# Minibinder design review: a Hymenobacter cyclic nucleotide-binding domain

The binder covers a largely hydrophobic surface of a cyclic nucleotide-binding domain-containing protein from Hymenobacter. A long helical stretch supplies much of this surface, with neighboring strands, a loop and a short polar helix completing it. All structures and binding effects described here are computed predictions, and none is an experimental measurement.

Target sequence: MLDALRTYFHGKLPLTETQFTTLASLLTPRRLAKGEVLGRQGELARFGVFVVRGCLRSYVTDTRHKEHILQFAPENWWIADQHSLRHHEPALFAIDALEDSEVLLFGAGFYAQLSAFGPEFQALFYELLQRSLVAMQRRLIGVLSAPAEVRYREFQQLYPTLARRLPQRHIAAYLGITPESLSRLRAGRNRG

Starting binder, 63 residues: MDPFDLFYALQIVFLSLVFGDGISFKFENGKVIITDTSDKDELLEYFEELKDKIEEQIDDFFQ

The two are predicted to dock like this:
């Protein structure tokens, strides 16, 4: 699992062996079974996640017990309720595994230690956070003002391999539509 | 507001949108505030404020 993390950073920012060893010391390898819950809505988050293999999601359950998916995290994605983790406050979102997964877990201390890696490393994580901000902003604009077909196209662009990988119910929960509506969208798109 | 807080504030907007009528949330001054409104205008105004702050953060970073 740490070899995957090394490969991830090698393509983005070369780390010295000392820097990589320090980073790796903040991470715990874990295997998750499909359906295994890593964090529950309303509980204090204990871990954030880097995905080596598999796919996780974050979601909220509404007062009618309907699930709304905030984010997917396939391979090489980071996912956490970072506010809960950093501030020791109840999590707004649940996190679970959609597939058998291999992950690297990190705790609250991870964020504090990022400042120790120097300005180039900080800039990398700042850029990743900025890209996440823009992506979330675009998702919310879509929810407020875009038809389902446009939202599905944006989903395909953000997650190029997940449309054929995930059960339709999860994609529908992400888009805020029924599985039947999603099926009609996909059938119409394929006819061209 | 730092980038972590901005991202969390956007997650709070998402929560407000999915819970629907009668419950809205804001993230201000490090705290989640529950607002009891069925009127989306306040939520949209808050979202516009967040968008402006995000643009400022991006401009500062790339300057």
């Amino acid at each position: 699992m740490l070899d995957a993390l090394r490969t991830y950073f090698h393509g983005k920012l070369p780390l010295t062996e000392t820097q990589f060893t320090t980073l790796a010391s903040l991470l715990t390898p874990r295997r998750l079974a499909k359906g295994e819950v890593l964090g529950r809505q309303g509980e204090l988050a204990r871990f954030g996640v880097f995905v080596v293999r598999g796919c996780l999601r974050s979601y909220v359950t509404d007062t009618r017990h309907k699930e709304h998916i905030l984010q997917f995290a396939p391979e090489n994605w980071w996912i956490a309720d970072q506010h809960s983790l950093r501030h020791h406050e109840p999590a707004l979102f649940a996190i679970d595994a959609l597939e058998d997964s291999e992950v690297l877990l990190f705790g609250a201390g991870f964020y504090a230690q990022l400042s120790a890696f120097g300005p180039e490393f900080q800039a990398l994580f700042y850029e990743l956070l900025q890209r996440s901000l823009v992506a979330m902003q675009r998702r919310l604009i879509g929810v407020l003002s875009a038809p389902a077909e446009v939202r599905y196209r944006e989903f395909q662009q953000l997650y190029p391999t997940l449309a054929r990988r995930l059960p339709q119910r999860h994609i529908a929960a992400y888009l805020g539509i029924t599985p039947e509506s999603l099926s009609r969208l996909r059938a119409g798109r394929n006819r061209g | 507001m730092d980038p972590f807080d901005l991202f969390y504030a956007l997650q709070i907007v998402f929560l407000s949108l999915v819970f629907g009528d009668g419950i809205s949330f804001k993230f201000e001054n490090g705290k989640v505030i529950i607002t009891d409104t069925s009127d989306k205008d306040e939520l949209l105004e808050y979202f516009e404020e967040l968008k402006d702050k995000i643009e400022e953060q991006i401009d500062d970073f790339f300057q």

The binder meets the target mainly through two helices. Each trial applies substitutions to the incumbent, the best binder so far, and is judged against it.

## Trial 1: isoleucine 12 to arginine

Ile12, in the binder's first helix, rests on Leu92 of the target loop. Arginine is disfavored by the calculation. It only grazes Leu92, so the cost may come from weakening a small hydrophobic contact.

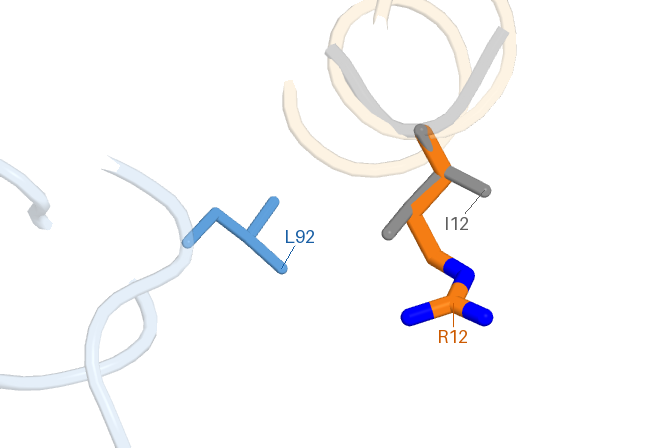
Isoleucine 12 to arginine beside target Leu92, with the old side chain gray, the new one orange and the target blue. In every panel, a dashed line is a polar contact in that particular model; some don't hold up in repeat predictions, and the text doesn't count them.

## Trial 2: phenylalanine 14 to glutamine, phenylalanine 19 to histidine, phenylalanine 27 to threonine

In the first helix, binder Phe14 touches target His68, Leu70, Met136 and Leu140, while binder Phe19 meets target Val60 and Asp62. Phe27, on a binder strand, contacts target His83. The result is a predicted loss. The binder can no longer be placed reliably, plausibly because so much nonpolar surface is gone, though no one substitution can be blamed.

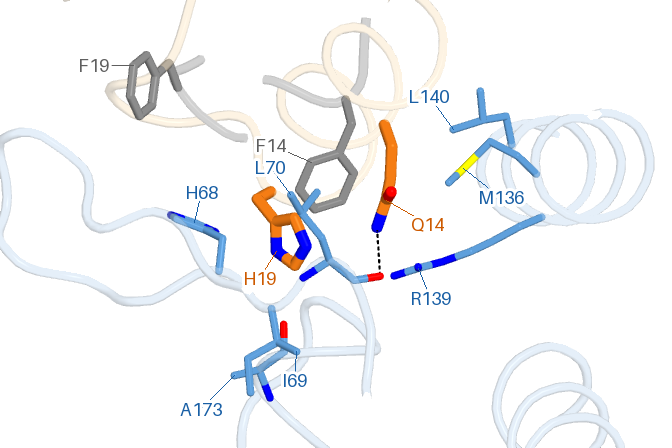
Phenylalanine 14 to glutamine and phenylalanine 19 to histidine, with target His68, Leu70, Met136 and Leu140.

## Trial 3: phenylalanine 7 to asparagine

Phe7, in the binder's first helix, lies against Leu129, Ser132 and Leu133 on the long target helix. The calculation disfavors asparagine and finds no dependable binding arrangement. A small polar amide probably cannot replace the ring as a hydrophobic anchor.

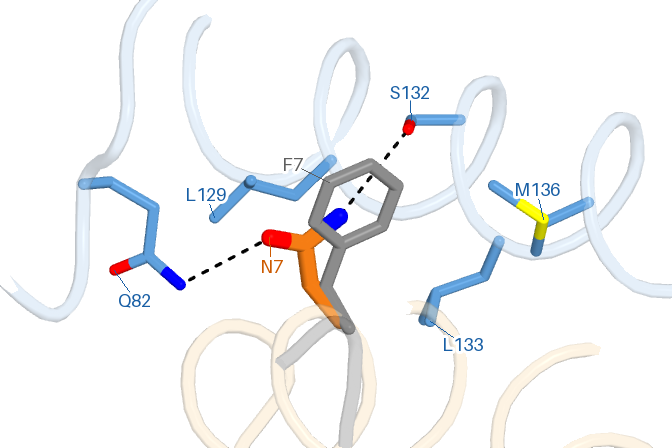
Phenylalanine 7 to asparagine, with target Leu129, Ser132, Leu133 and Met136.

## Trial 4: glutamate 55 to methionine

Glu55, in the binder's second helix, has no consistent target contact. Methionine brings a predicted gain and joins the incumbent. It reaches target Gln130 and Leu133, suggesting that a flexible nonpolar chain extends the buried surface. The binder also shifts, and its Asp2 and Asp5 form salt bridges with target Arg86, so some of the benefit may be indirect.

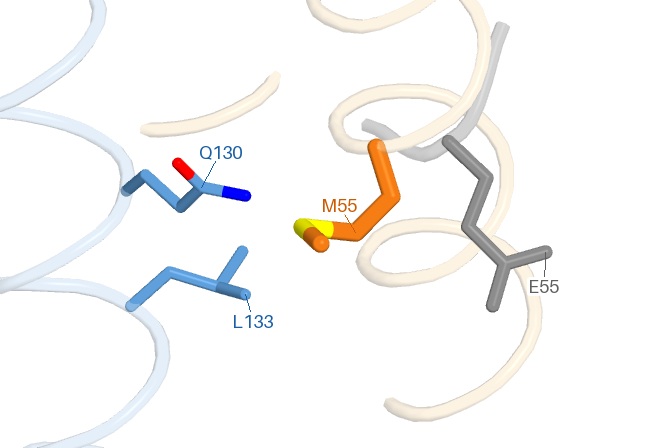
Glutamate 55 to methionine near target Gln130 and Leu133, with the old binder laid onto the new pose.

## Trial 5: lysine 51 to tyrosine

One helical turn away, binder Lys51 leans on target Leu133 and Gln137. Tyrosine is favored by the calculation and carried forward. It keeps both contacts and adds a hydrogen bond to Gln137. A ring bearing a hydroxyl seems well suited to a spot where nonpolar and polar side chains adjoin.

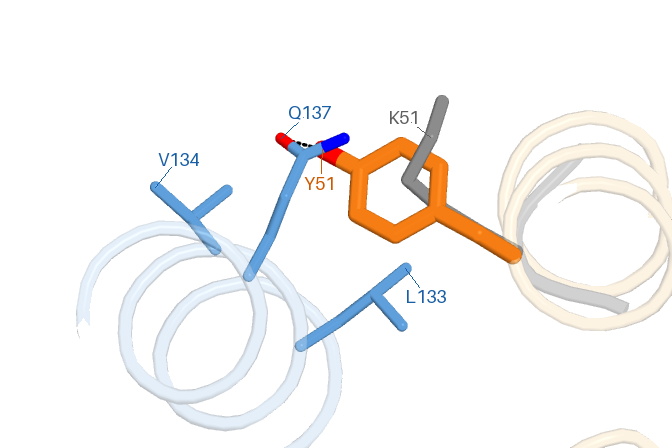
Lysine 51 to tyrosine, with target Leu133, Val134 and Gln137.

## Trial 6: glutamate 48 to glutamine

Binder Glu48, also in the second helix, makes no lasting contact with the target. The prediction is essentially unchanged, and the incumbent stays. Glutamine only brushes target Gln137, so this position is probably peripheral.

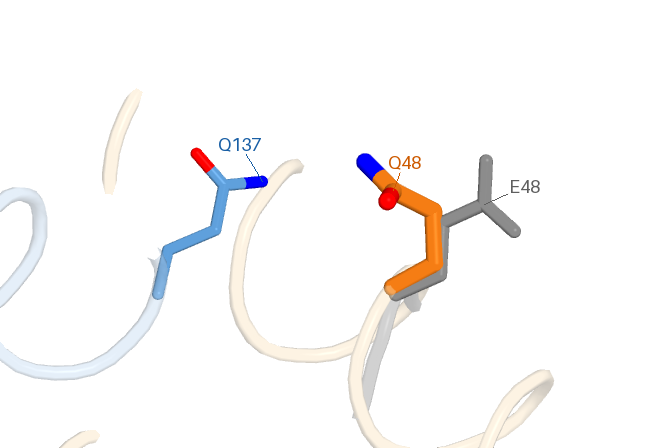
Glutamate 48 to glutamine beside target Gln137.

## Trial 7: phenylalanine 7 to asparagine, phenylalanine 19 to threonine, aspartate 21 to threonine

Binder Phe7 now covers target Leu129, Ser132, Leu133 and Met136. Binder Phe19 touches target His68, and Asp21, in a binder loop, skims target Asp62 and Arg64. A large predicted loss follows. In a shifted pose, Asn7 retains only Leu129 and Leu133, Thr19 moves to Asp62, and Thr21 has no stable partner. Trial 3 makes the loss of Phe7 a likely contributor.

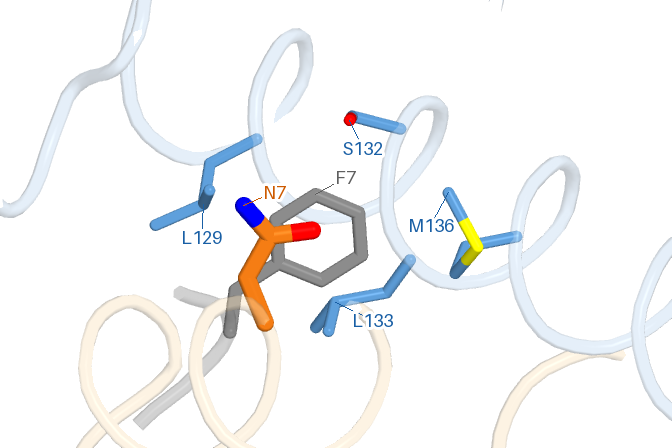
Phenylalanine 7 to asparagine among target Leu129, Ser132, Leu133 and Met136.

## Trial 8: phenylalanine 4 to tyrosine

Early in the first helix, binder Phe4 contacts target Phe125, Tyr126 and Leu129, with a backbone hydrogen bond to target Gln82. The substitution is neutral in the calculation and is not kept. Tyrosine trades Phe125 and that bond for packing against target Gln82 and Arg86, apparently an even exchange.

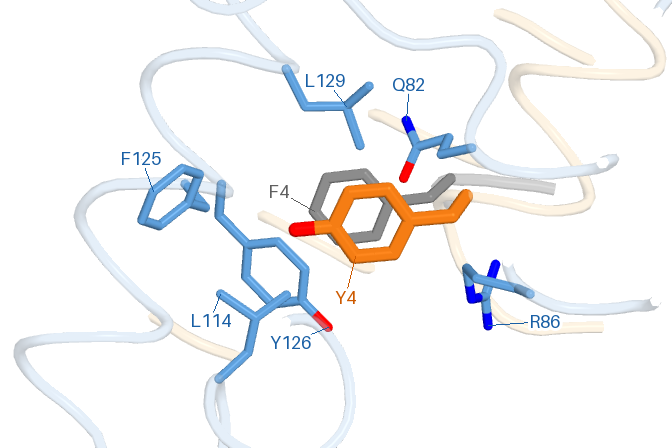
Phenylalanine 4 to tyrosine, with target Gln82, Arg86, Phe125, Tyr126 and Leu129.

## Trial 9: phenylalanine 62 to leucine

At the end of the second helix, binder Phe62 sits on target Ala123, Tyr126 and Glu127. Leucine makes little predicted difference, so phenylalanine remains. The smaller side chain loses Tyr126, but binder Ile58 picks up that contact and may compensate.

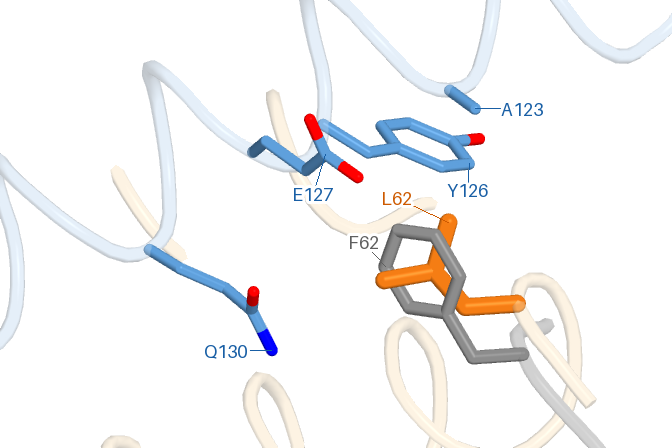
Phenylalanine 62 to leucine, with target Ala123, Tyr126 and Glu127.

## Trial 10: phenylalanine 4 to tyrosine, leucine 10 to alanine, aspartate 59 to asparagine

Binder Phe4 has the contacts described in trial 8, binder Leu10 touches target Met136, and Asp59 in the binder's second helix has no regular partner. The calculation favors the combination, and all three substitutions enter the incumbent.

Tyr4 packs against target Gln82, Arg86, Tyr126 and Leu129, this time keeping the backbone bond. Ala10 makes only glancing contact, and Asn59 hydrogen-bonds to target Gln130. Tyrosine alone is neutral, which points to the other substitutions or a joint effect. The Gln130 bond may not suffice either, since Asp59 forms one in trial 9 without a gain.

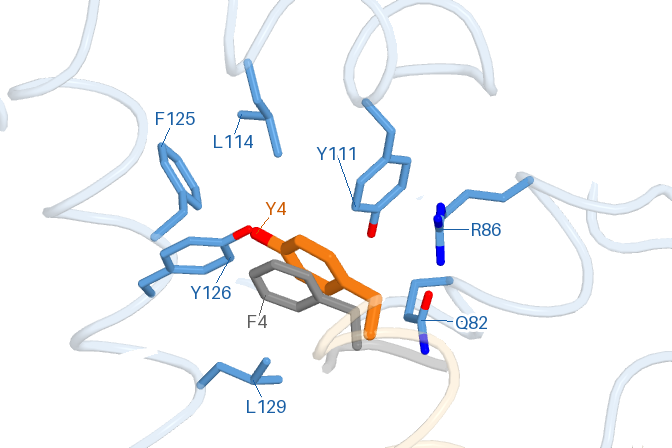
Phenylalanine 4 to tyrosine among target Gln82, Arg86, Tyr126 and Leu129.

## Trial 11: isoleucine 12 to lysine

Binder Ile12 still rests on target Leu92. Lysine comes out level with the incumbent and is not adopted. Unlike arginine in the earlier design, it maintains the Leu92 contact, presumably through its methylene groups. Positive charge as such therefore seems tolerable here.

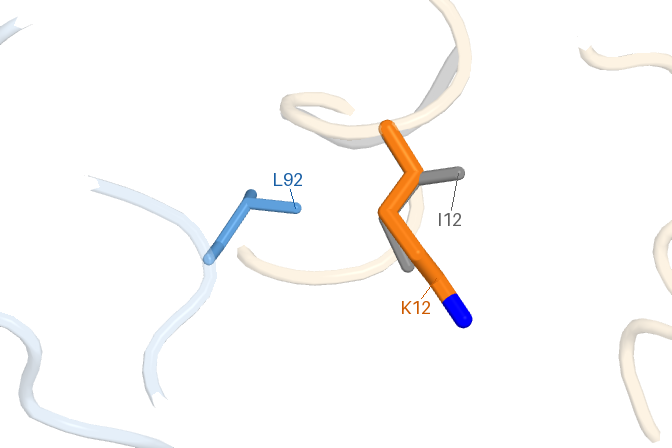
Isoleucine 12 to lysine beside target Leu92.

## Trial 12: leucine 15 to methionine, threonine 37 to serine, isoleucine 54 to threonine

Leu15, in the binder's first helix, contacts target Val60, Leu70 and Leu92. Binder Thr37 lies in a loop without steady contact, and binder Ile54, in the second helix, touches target Leu133. There is neither a predicted gain nor a loss, and the incumbent stands. Met15 keeps Leu70 and Leu92, Ser37 stays unengaged, and Thr54 still meets Leu133, so enough packing apparently survives.

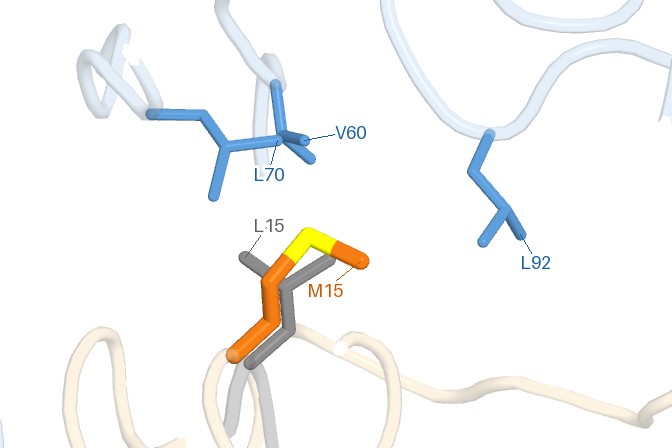
Leucine 15 to methionine, with target Val60, Leu70 and Leu92.

## Trial 13: leucine 15 to methionine

Binder Leu15, against target Val60, Leu70 and Leu92, now changes alone. The calculation is indifferent, and leucine stays. Methionine reaches all three partners, suggesting that either hydrophobic chain fills this space.

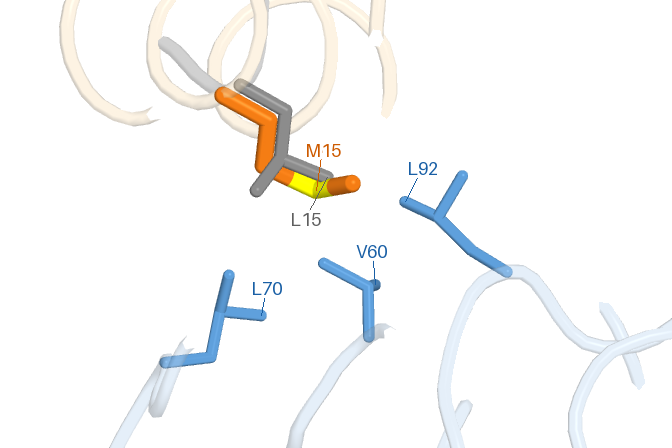
Leucine 15 to methionine among target Val60, Leu70 and Leu92.

## Trial 14: phenylalanine 7 to serine, phenylalanine 14 to isoleucine, tyrosine 51 to serine

These three binder rings all face the long target helix. Phe7 spans target Leu129 to Met136, Phe14 touches target Leu70, Met136, Arg139 and Leu140, and Tyr51 meets target Leu133 and Gln137. The set is strongly disfavored by the calculation.

Ser7 hardly reaches the target, and Ile14 loses Leu70. Ser51 keeps Leu133 and a hydrogen bond to Gln137 but no longer packs against that glutamine. Reduced burial is the likely cause, although its division among the substitutions is unknown.

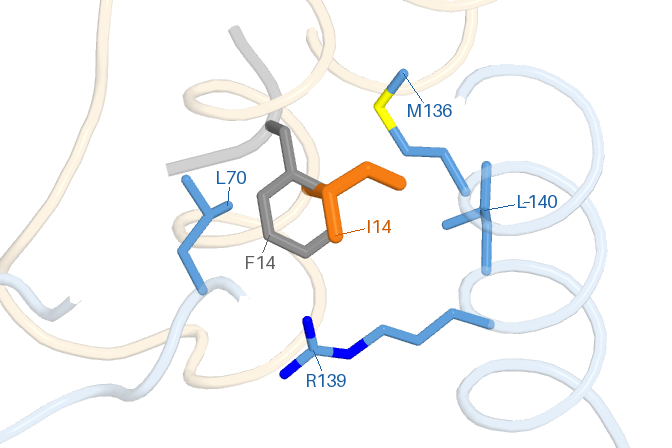
Phenylalanine 14 to isoleucine, with target Leu70, Met136, Arg139 and Leu140.

## Trial 15: aspartate 5 to serine, phenylalanine 47 to methionine, phenylalanine 61 to serine

Binder Asp5 forms a salt bridge with target Arg86 and a hydrogen bond with target His87. On the second helix, binder Phe47 covers target Met136, Gln137 and Leu140, and binder Phe61 covers target Pro119, Gln122, Ala123 and Tyr126. The predicted loss is large.

Ser5 loses both polar interactions, Met47 retains only Leu140, and Ser61 only Tyr126. Hydrogen bonds from binder Tyr51 and Asn59 also vanish, which suggests a general loosening of the second helix's hold.

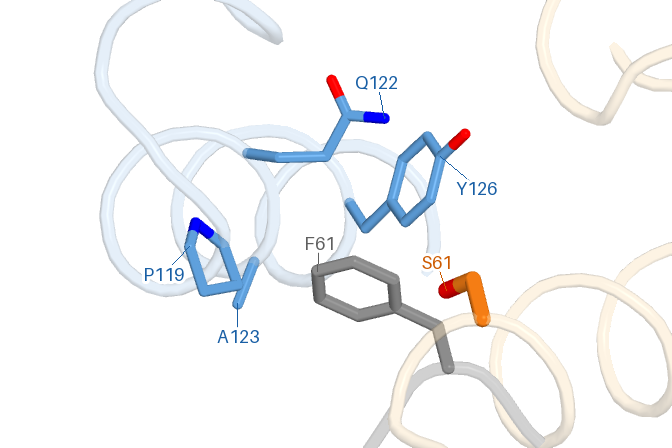
Phenylalanine 61 to serine, with target Pro119, Gln122, Ala123 and Tyr126.

## Trial 16: tyrosine 4 to phenylalanine, alanine 10 to leucine, tyrosine 51 to leucine

Binder Tyr4 contacts target Gln82, Arg86, Tyr126 and Leu129, binder Ala10 grazes target Leu133 and Met136, and binder Tyr51 engages target Leu133 and Gln137. Together the substitutions give a predicted loss.

Phe4 and Leu10 resume their earlier contacts. Leu51 touches Gln137 but gives up Leu133 and the hydrogen bond, and binder Asn59 loses its bond to target Gln130. These missing bonds may matter, but their effect cannot be separated from partly undoing trial 10.

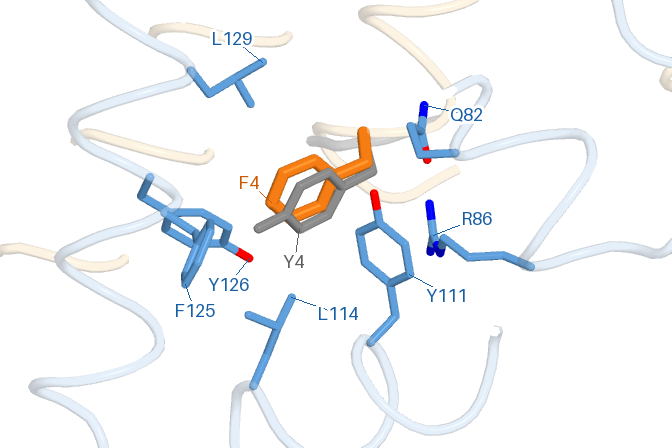
Tyrosine 4 to phenylalanine, with target Gln82, Arg86, Phe125, Tyr126 and Leu129.

## Trial 17: aspartate 5 to glutamate, phenylalanine 14 to isoleucine, leucine 15 to valine

Binder Asp5 pairs with target Arg86 and His87, binder Phe14 bridges target Leu70 and the long helix, and binder Leu15 meets target Val60, Leu70 and Leu92. The calculation disfavors this variant. Glu5 keeps His87 but lacks the salt bridge, Ile14 loses target Leu70 and Arg139, and Val15 loses Leu92. Charge and hydrophobic character are conserved, so side-chain length and shape probably matter at one or more of these sites.

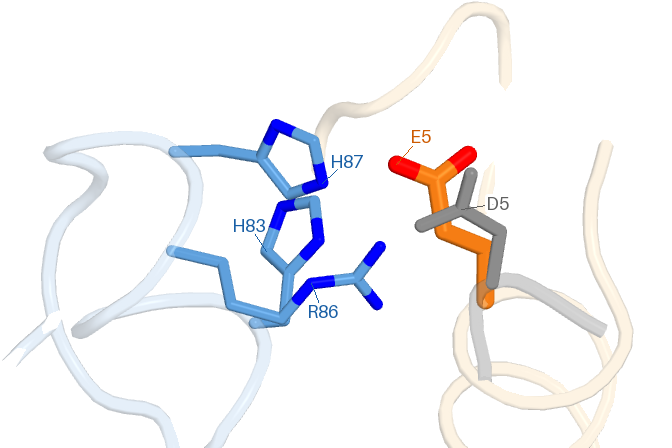
Aspartate 5 to glutamate, with target His83, Arg86 and His87.

## The resulting design

The best design is that of trial 10, which the calculation favors strongly over the start. It carries phenylalanine 4 to tyrosine, leucine 10 to alanine, lysine 51 to tyrosine, glutamate 55 to methionine and aspartate 59 to asparagine, and its interface is predicted with confidence.

Final binder: MDPYDLFYAAQIVFLSLVFGDGISFKFENGKVIITDTSDKDELLEYFEELYDKIMEQINDFFQ

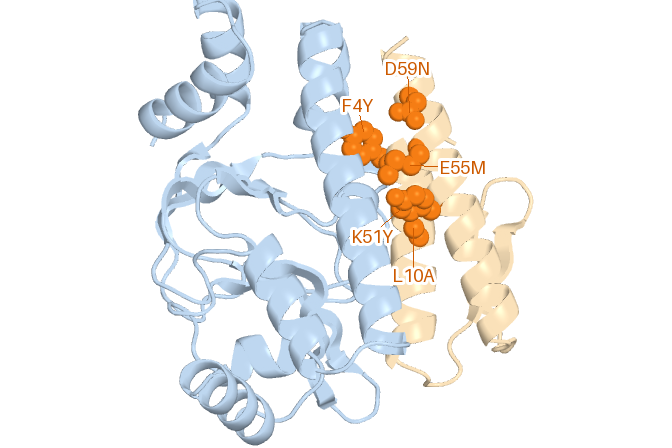
The final complex, with the target pale blue, the binder pale orange and the side chains that differ from the start as orange spheres.

## What this target wants from a binder

The predictions favor broad hydrophobic coverage of the target helix from Tyr126 to Leu140. The clearest evidence supports three binder residues around target Leu133: an aromatic anchor at Phe7, a nonpolar chain at Met55, and Tyr51, which combines packing with a hydrogen bond to target Gln137.

With support only from combined substitutions, they also favor large rings at binder positions 14, 47 and 61, aspartate at position 5 facing target Arg86, and binder Tyr4, Ala10 and Asn59 as a set. The binder tolerates lysine at 12, methionine at 15, glutamine at 48 and leucine at 62, without predicted benefit.

The predictions argue against arginine at binder position 12, against trimming several interface side chains at once and, above all, against replacing the binder's aromatic anchors with small polar residues.